# Minibinder mutants against an Acetatifactor carboxylesterase family protein

The target was a carboxylesterase family protein from uncultured Acetatifactor sp.

Target sequence: MFAKGINMSGVLGGLMADCTGNGEKLGRALMEELKVEDVKALETVPYDALAAAYNKVKPALEKAGEYVGGAPYNNGFYAGDPVVNGFRRETEHVPMMVGSVFGEFGSFAPTPYKKTEMTPEAGAAYVEAEVGKEESKELLDLFRKAYPERNPVDIMTMDFMFRGPEIEYIKTRANCSGGVWPYLFNLDMNFDGGRTPWHCADIPYFFHNTELAPYTQEQGVTERVEKLIFDSVMAFARTGNPQNPEVPNWPASTRL

Starting minibinder sequence: MFYSNIYSIKKDGKVYVKIGDIEIPLEKMPLLKRYFEILNLKNPEGKEEFLKVLIKVLKDIVQ

All structures and binding effects described here were predicted by computation, and none was measured.

## I6D

The I6D mutant was predicted to bind about as well as the starting design, which remained the current lead. In a binder loop, I6 had rested against target F108 and W198, whereas aspartate made no lasting contact. A carboxylate is a poor partner for aromatic faces, so the neutral result suggested that the isoleucine contacts contributed little.

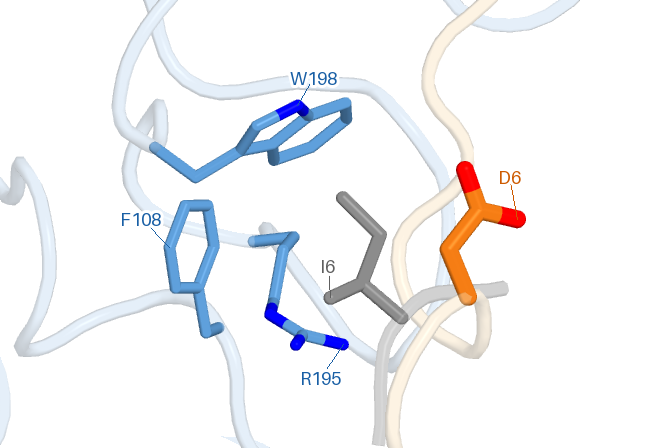
I6D near target F108, R195 and W198, with the old side chain gray, the new one orange and target residues blue. Each close-up shows one of several predicted models, with close polar atoms joined by dashes; only those that persist from model to model count as bonds in the text.

## I6L+R34T

With I6L+R34T, predicted affinity stayed near that of the current lead, and the pair was not kept. Leucine preserved the binder loop's hydrophobic contacts with target F108 and W198. In binder helix 1, the short threonine lost the contact that R34 had made with target M161, at no evident net cost.

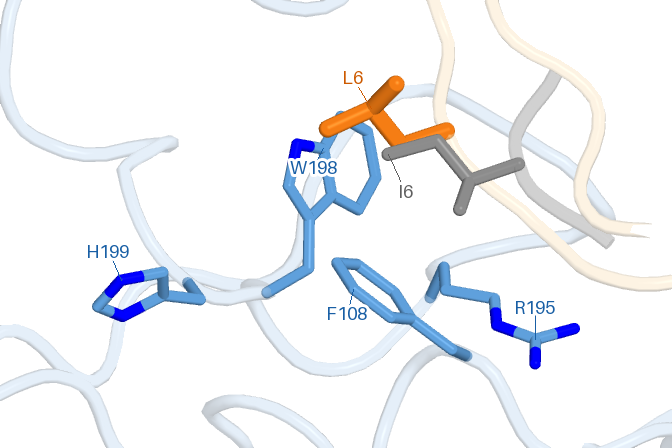
I6L beside target F108, R195, W198 and H199.

## Y3S

The Y3S mutant showed essentially unchanged binding in the prediction and was set aside. Binder loop residue Y3 had only grazed target F191 and Y215, and serine was similarly marginal beside target W198 and Y215. Binder F2 gained a contact with target I203. The tyrosine ring appeared dispensable in this pose.

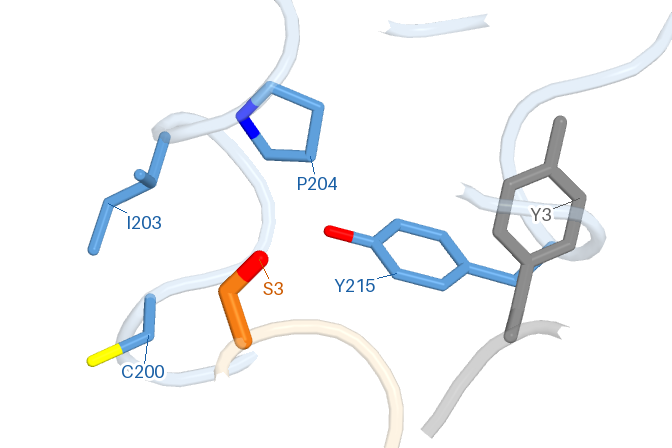
Y3S near target C200, I203, P204 and Y215, with the old binder overlaid on the new pose.

## L58M+K59I

The L58M+K59I mutant was predicted to bind far worse than the current lead and was dropped. In binder helix 2, L58 had occupied a hydrophobic pocket formed by target L142, F143, Y147 and M158. Binder K59 had formed a salt bridge with target E138 and leaned on target L142.

The mutant could not be placed reliably, leaving its contacts unknown. Isoleucine cannot form the salt bridge, and flexible methionine may have fitted the pocket less well, but the two effects were not separated.

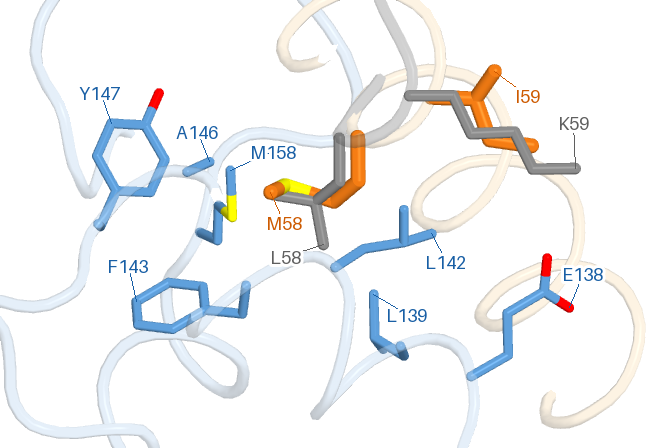
L58M+K59I with target E138, L142, F143, Y147 and M158.

## L58Y+I61E

With L58Y+I61E, predicted affinity fell far below that of the current lead, which stayed in place. Both mutations put polar groups on the hydrophobic face of binder helix 2, where I61 had touched target A146 and Y147 beside the pocket holding binder L58. No dependable bound structure emerged. Burying a hydroxyl or a carboxylate there could have been costly, as could the bulk of tyrosine.

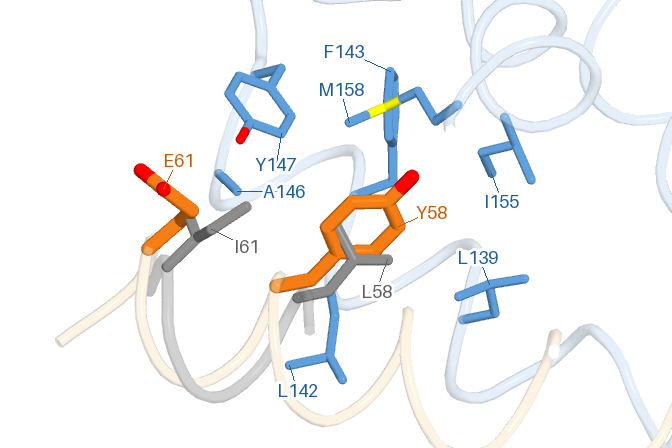
L58Y+I61E with target L142, F143, A146, Y147 and M158.

## L31F+L54F

The L31F+L54F mutant showed about the same computed binding as the current lead and was not carried forward. In binder helix 1, F31 lost leucine's contact with target M16. In helix 2, F54 still met target M158 and F160 but exchanged target L139 for I155. Binder S8 also gained contact with target F108, including a hydrogen bond to its backbone, and binder F50 reached target V131. Gains and losses may have balanced.

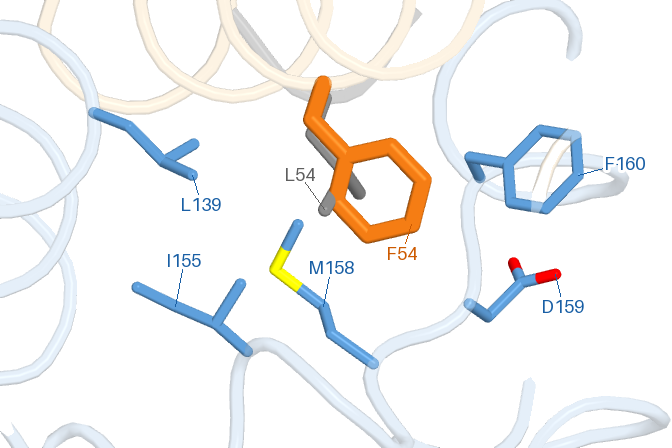
L54F among target L139, I155, M158 and F160.

## Y3I+I6M

The Y3I+I6M mutant was modelled as binding about as well as the current lead, so neither loop mutation was kept. Binder I3 lost tyrosine's faint contacts. Binder M6 lay against target F108 and H199 rather than F108 and W198, while its backbone hydrogen-bonded to target W198. Binder F2 reached target I203, and binder S8 touched target F108 and hydrogen-bonded to the backbone of target A109. The contacts did not explain why these additions brought no benefit.

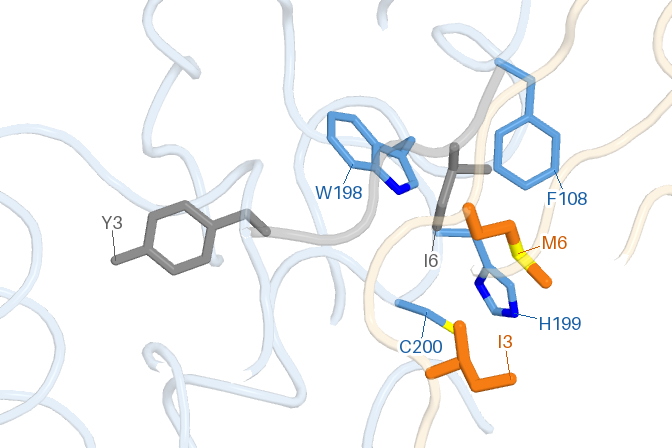
Y3I+I6M near target F108, W198, H199 and C200, with the old binder overlaid on the new pose.

## S8L

With S8L, predicted affinity improved, and this mutant became the current lead. Serine in binder strand 1 had made no persistent target contact. Leucine settled against target F108 and A109 and formed a backbone-to-backbone hydrogen bond with that phenylalanine. Binder Y3 also gained contacts with target N209 and L212, including a hydrogen bond to the asparagine.

As the only mutation, S8L accounted for the gain. Its larger nonpolar side chain probably covered the hydrophobic target loop and helped hold the two backbones together.

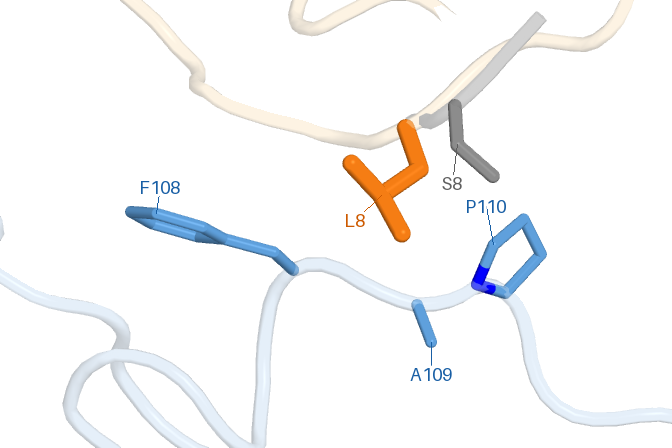
S8L beside target F108, A109 and P110.

## L39R+I61V

The L39R+I61V mutant showed better predicted binding and became the current lead, with S8L retained. In binder helix 1, R39 kept leucine's contact with target F160 and added a hydrogen bond to the backbone of target M156. Arginine plausibly suited this spot because its aliphatic stem can lie along a ring while its tip reaches a carbonyl.

In binder helix 2, the smaller V61 touched only target A146, where I61 had also reached target Y147 and R163. The binder's N-terminal loop shifted too: Y3 lost its hydrogen bond to target N209 and met target W198, while binder I6 gained a backbone hydrogen bond with target F108. Neither mutation could be credited alone.

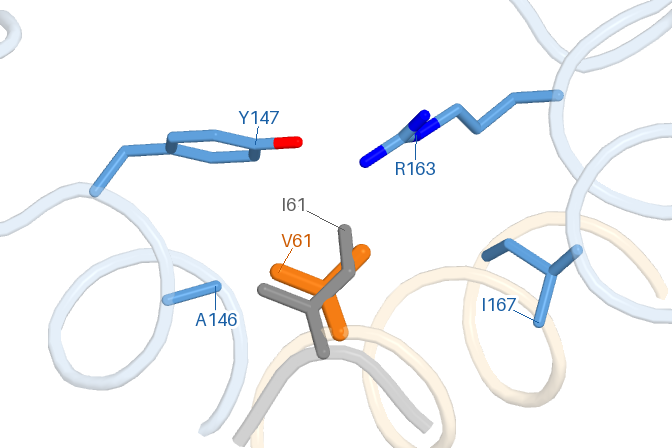
I61V near target A146, Y147, R163 and I167.

## I6F+Y35I

The I6F+Y35I mutant was predicted to bind worse than the current lead and was dropped. In binder helix 1, Y35 had spanned target F105, G106, F160 and M161, and isoleucine no longer reached the glycine. Binder F6 touched target F105 as well as F108 but lost the backbone hydrogen bond, and neighbouring binder Y3, N5 and Y7 lost contacts. Removing the broad tyrosine ring, disturbing the loop, or both may have outweighed new contacts from binder F36 and R39.

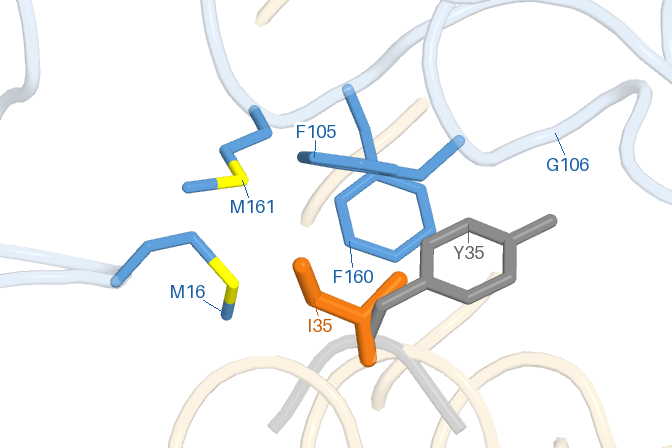
Y35I among target F105, G106, F160 and M161.

## F50W+V53L

With F50W+V53L, computed affinity remained close to that of the current lead, and the pair was not adopted. In binder helix 2, F50 had touched only target F160, while tryptophan also reached target V131, L139 and I155. Binder L53 kept valine's contact with target F160 but lost target L15, and binder Y3, Y7 and L41 also lost contacts. These losses may have offset the larger ring's wider hydrophobic coverage.

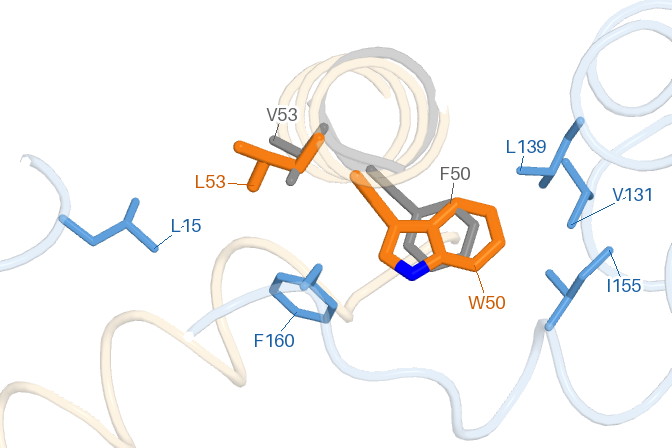
F50W+V53L with target L15, V131, L139, I155 and F160.

## F2Y+L58A

The F2Y+L58A mutant showed far poorer predicted binding than the current lead and was discarded. Binder A58 reached only target L142, giving up target F143, Y147 and M158. In the binder loop, Y2 kept contact with target Y215 but lost target L212 and A213, and the backbone hydrogen bond from binder I6 disappeared. An underfilled hydrophobic pocket was a likely cause, although F2Y may have contributed.

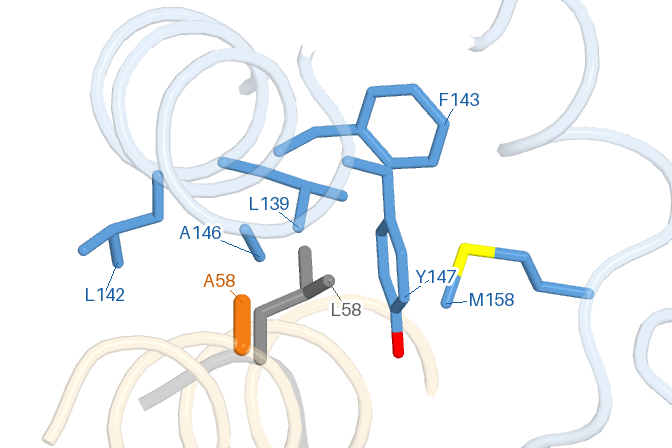
L58A among target L142, F143, Y147 and M158.

## I6Q+L58K

The I6Q+L58K mutant was predicted to bind far worse than the current lead and was not kept. Its position on the target was too uncertain to assign contacts. Glutamine replaced the binder isoleucine beside target F108, and lysine replaced the leucine in the hydrophobic pocket. Since binder position 6 had tolerated aspartate in the starting design, the cost of burying a charge at position 58 seemed the likelier explanation, though it was not tested alone.

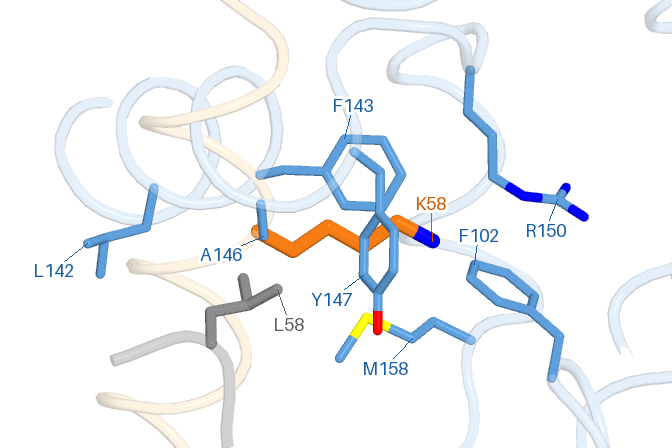
L58K overlaid on the earlier design's pose, near target L142, F143, Y147 and M158.

## R39K+L58F

With R39K+L58F, predicted affinity was retained, and the current lead did not change. Binder K39 reproduced arginine's hydrogen bond to the backbone of target M156 and its contact with target F160. Binder F58 kept all of leucine's pocket contacts and added target L139. The pocket therefore seemed able to accept a nonpolar ring, making bulk alone a less likely explanation for the L58Y+I61E result.

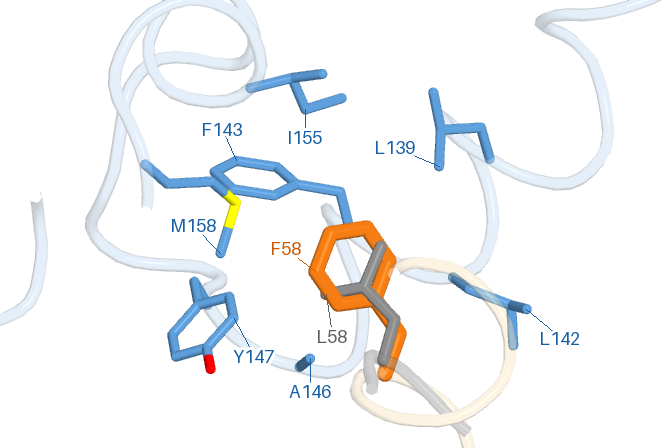
L58F among target L139, L142, F143, Y147 and M158.

## S4P+L54M

The S4P+L54M mutant showed better modelled binding and became the current lead. Binder loop residue S4 had only brushed target F108, whereas proline sat against target F191 and W198. Binder N5 exchanged a hydrogen bond to target R195 for bonds to target W198, Y215 and the C200 backbone. In binder helix 2, M54 kept leucine's contacts with target L139 and F160 and added target I155 and M158.

Proline may have stiffened the loop in a useful shape, and flexible methionine may have filled the hydrophobic surface more completely. Their separate contributions were unresolved.

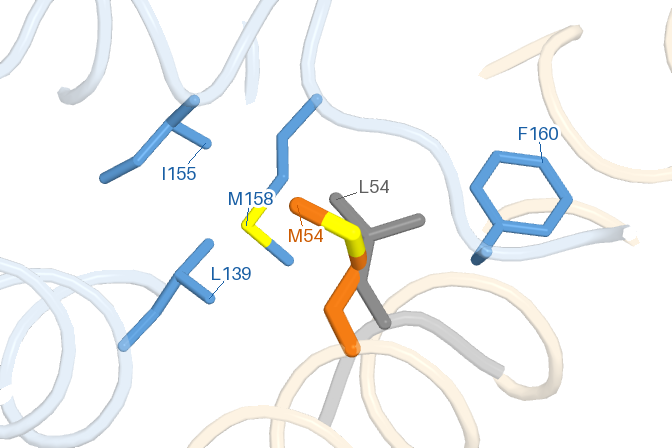
L54M among target L139, I155, M158 and F160.

## M1Y+K59R

The M1Y+K59R mutant was predicted to bind worse than the current lead and was set aside. At the binder's N-terminus, M1 had scarcely reached target P214. Tyrosine contacted target P204, N209, L212 and A213, with hydrogen bonds to N209 and, backbone to backbone, L212. However, binder N5 lost its bonds to target W198, C200 and Y215.

Binder R59 preserved the salt bridge with target E138 and the contact with target L142, so the rearranged loop seemed the more plausible source of the decline.

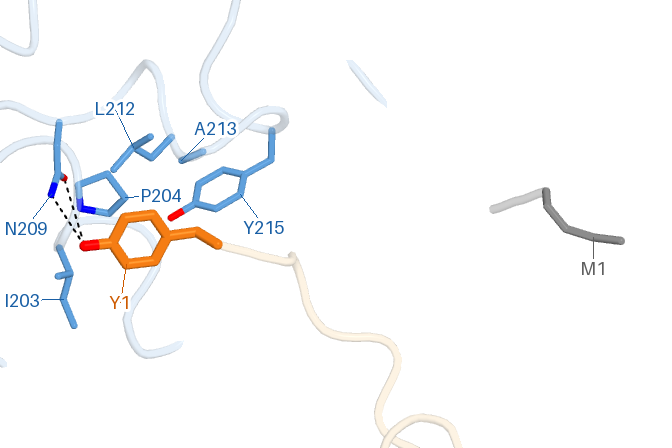
M1Y near target P204, N209, L212 and A213, with the old binder overlaid on the new pose.

## P4S+M54I

With P4S+M54I, predicted affinity diminished relative to the current lead, which was kept. Restoring serine to the binder loop removed proline's contacts with target F191 and W198, leaving a glancing contact with target F108. Binder N5 again lost its hydrogen bonds. In binder helix 2, I54 touched target L139, M158 and F160 but missed I155. A looser loop and the shorter reach of branched isoleucine were both possible causes.

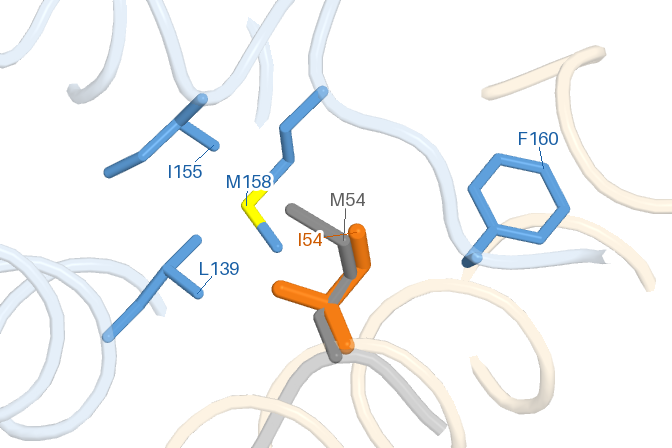
M54I among target L139, I155, M158 and F160.

## F2Y+K47V

The F2Y+K47V mutant showed poorer computed binding than the current lead and was not adopted. In binder helix 2, K47 had formed a salt bridge with target E135 and a hydrogen bond to the backbone of target V131. Short, uncharged valine made neither and only skimmed target V131. Binder loop position 2 moved from target F191 to P214. Losing lysine's polar interactions could explain the decline despite added hydrophobic contacts along helix 2, but an effect of F2Y could not be excluded.

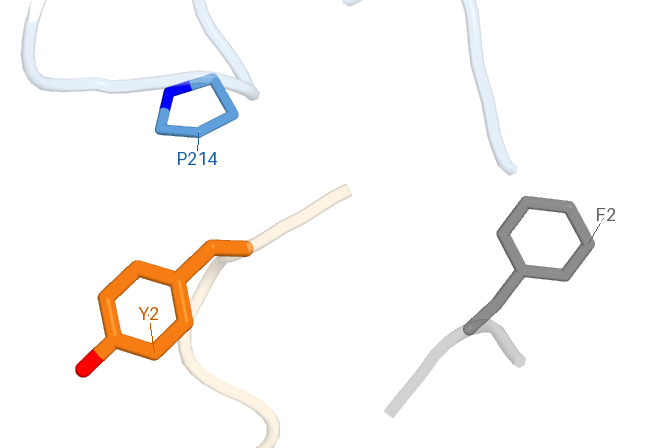
F2Y near target P214, with the old binder overlaid on the new pose.

## S4P+S8L+L39R+L54M+I61V

The best design overall carried these five mutations and was predicted to bind far better than the starting minibinder, with a confidently modelled interface.

Final sequence: MFYPNIYLIKKDGKVYVKIGDIEIPLEKMPLLKRYFEIRNLKNPEGKEEFLKVMIKVLKDVVQ

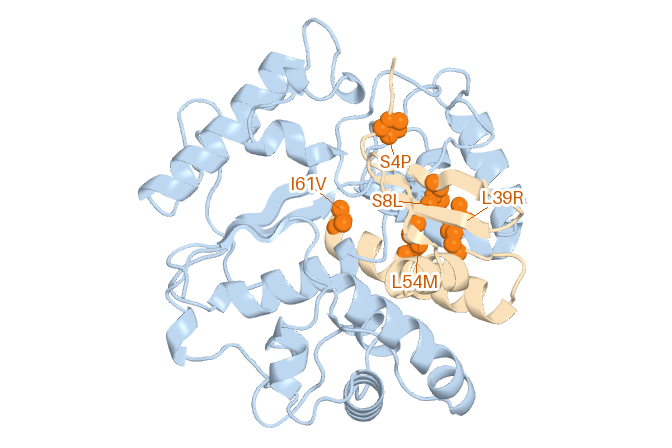
The final complex, with the target pale blue, the binder pale orange and the side chains of S4P+S8L+L39R+L54M+I61V as orange spheres.

## What the predictions favored

The predictions favored a hydrophobic face on binder helix 2. Position 58 suited leucine or phenylalanine in the pocket of target L142, F143, Y147 and M158, and the best design placed binder M54 against target L139, I155, M158 and F160. Around this face, binder K47, K56, K59 and D60 paired with target E135, E168, E138 and K171, respectively, though no salt bridge was tested alone.

On binder helix 1, the favored designs had aromatic Y35 against target F105 and F160, and a long hydrogen-bond donor, arginine or lysine, at position 39 to reach the target M156 backbone. Nearer the N-terminus, binder L8 against target F108 and A109 was the only gain traced to a single mutation. Binder P4 beside target F191 and W198, with hydrogen bonds from binder N5, accompanied a further gain, while binder positions 3 and 6 tolerated varied side chains in the starting design.

The predictions argued most strongly against mutants with alanine, lysine, tyrosine or methionine at binder position 58, although each carried a second mutation. They also disfavored pairs that removed binder Y35 or K47 or disrupted the hydrogen bonds of binder N5, even when new contacts formed elsewhere.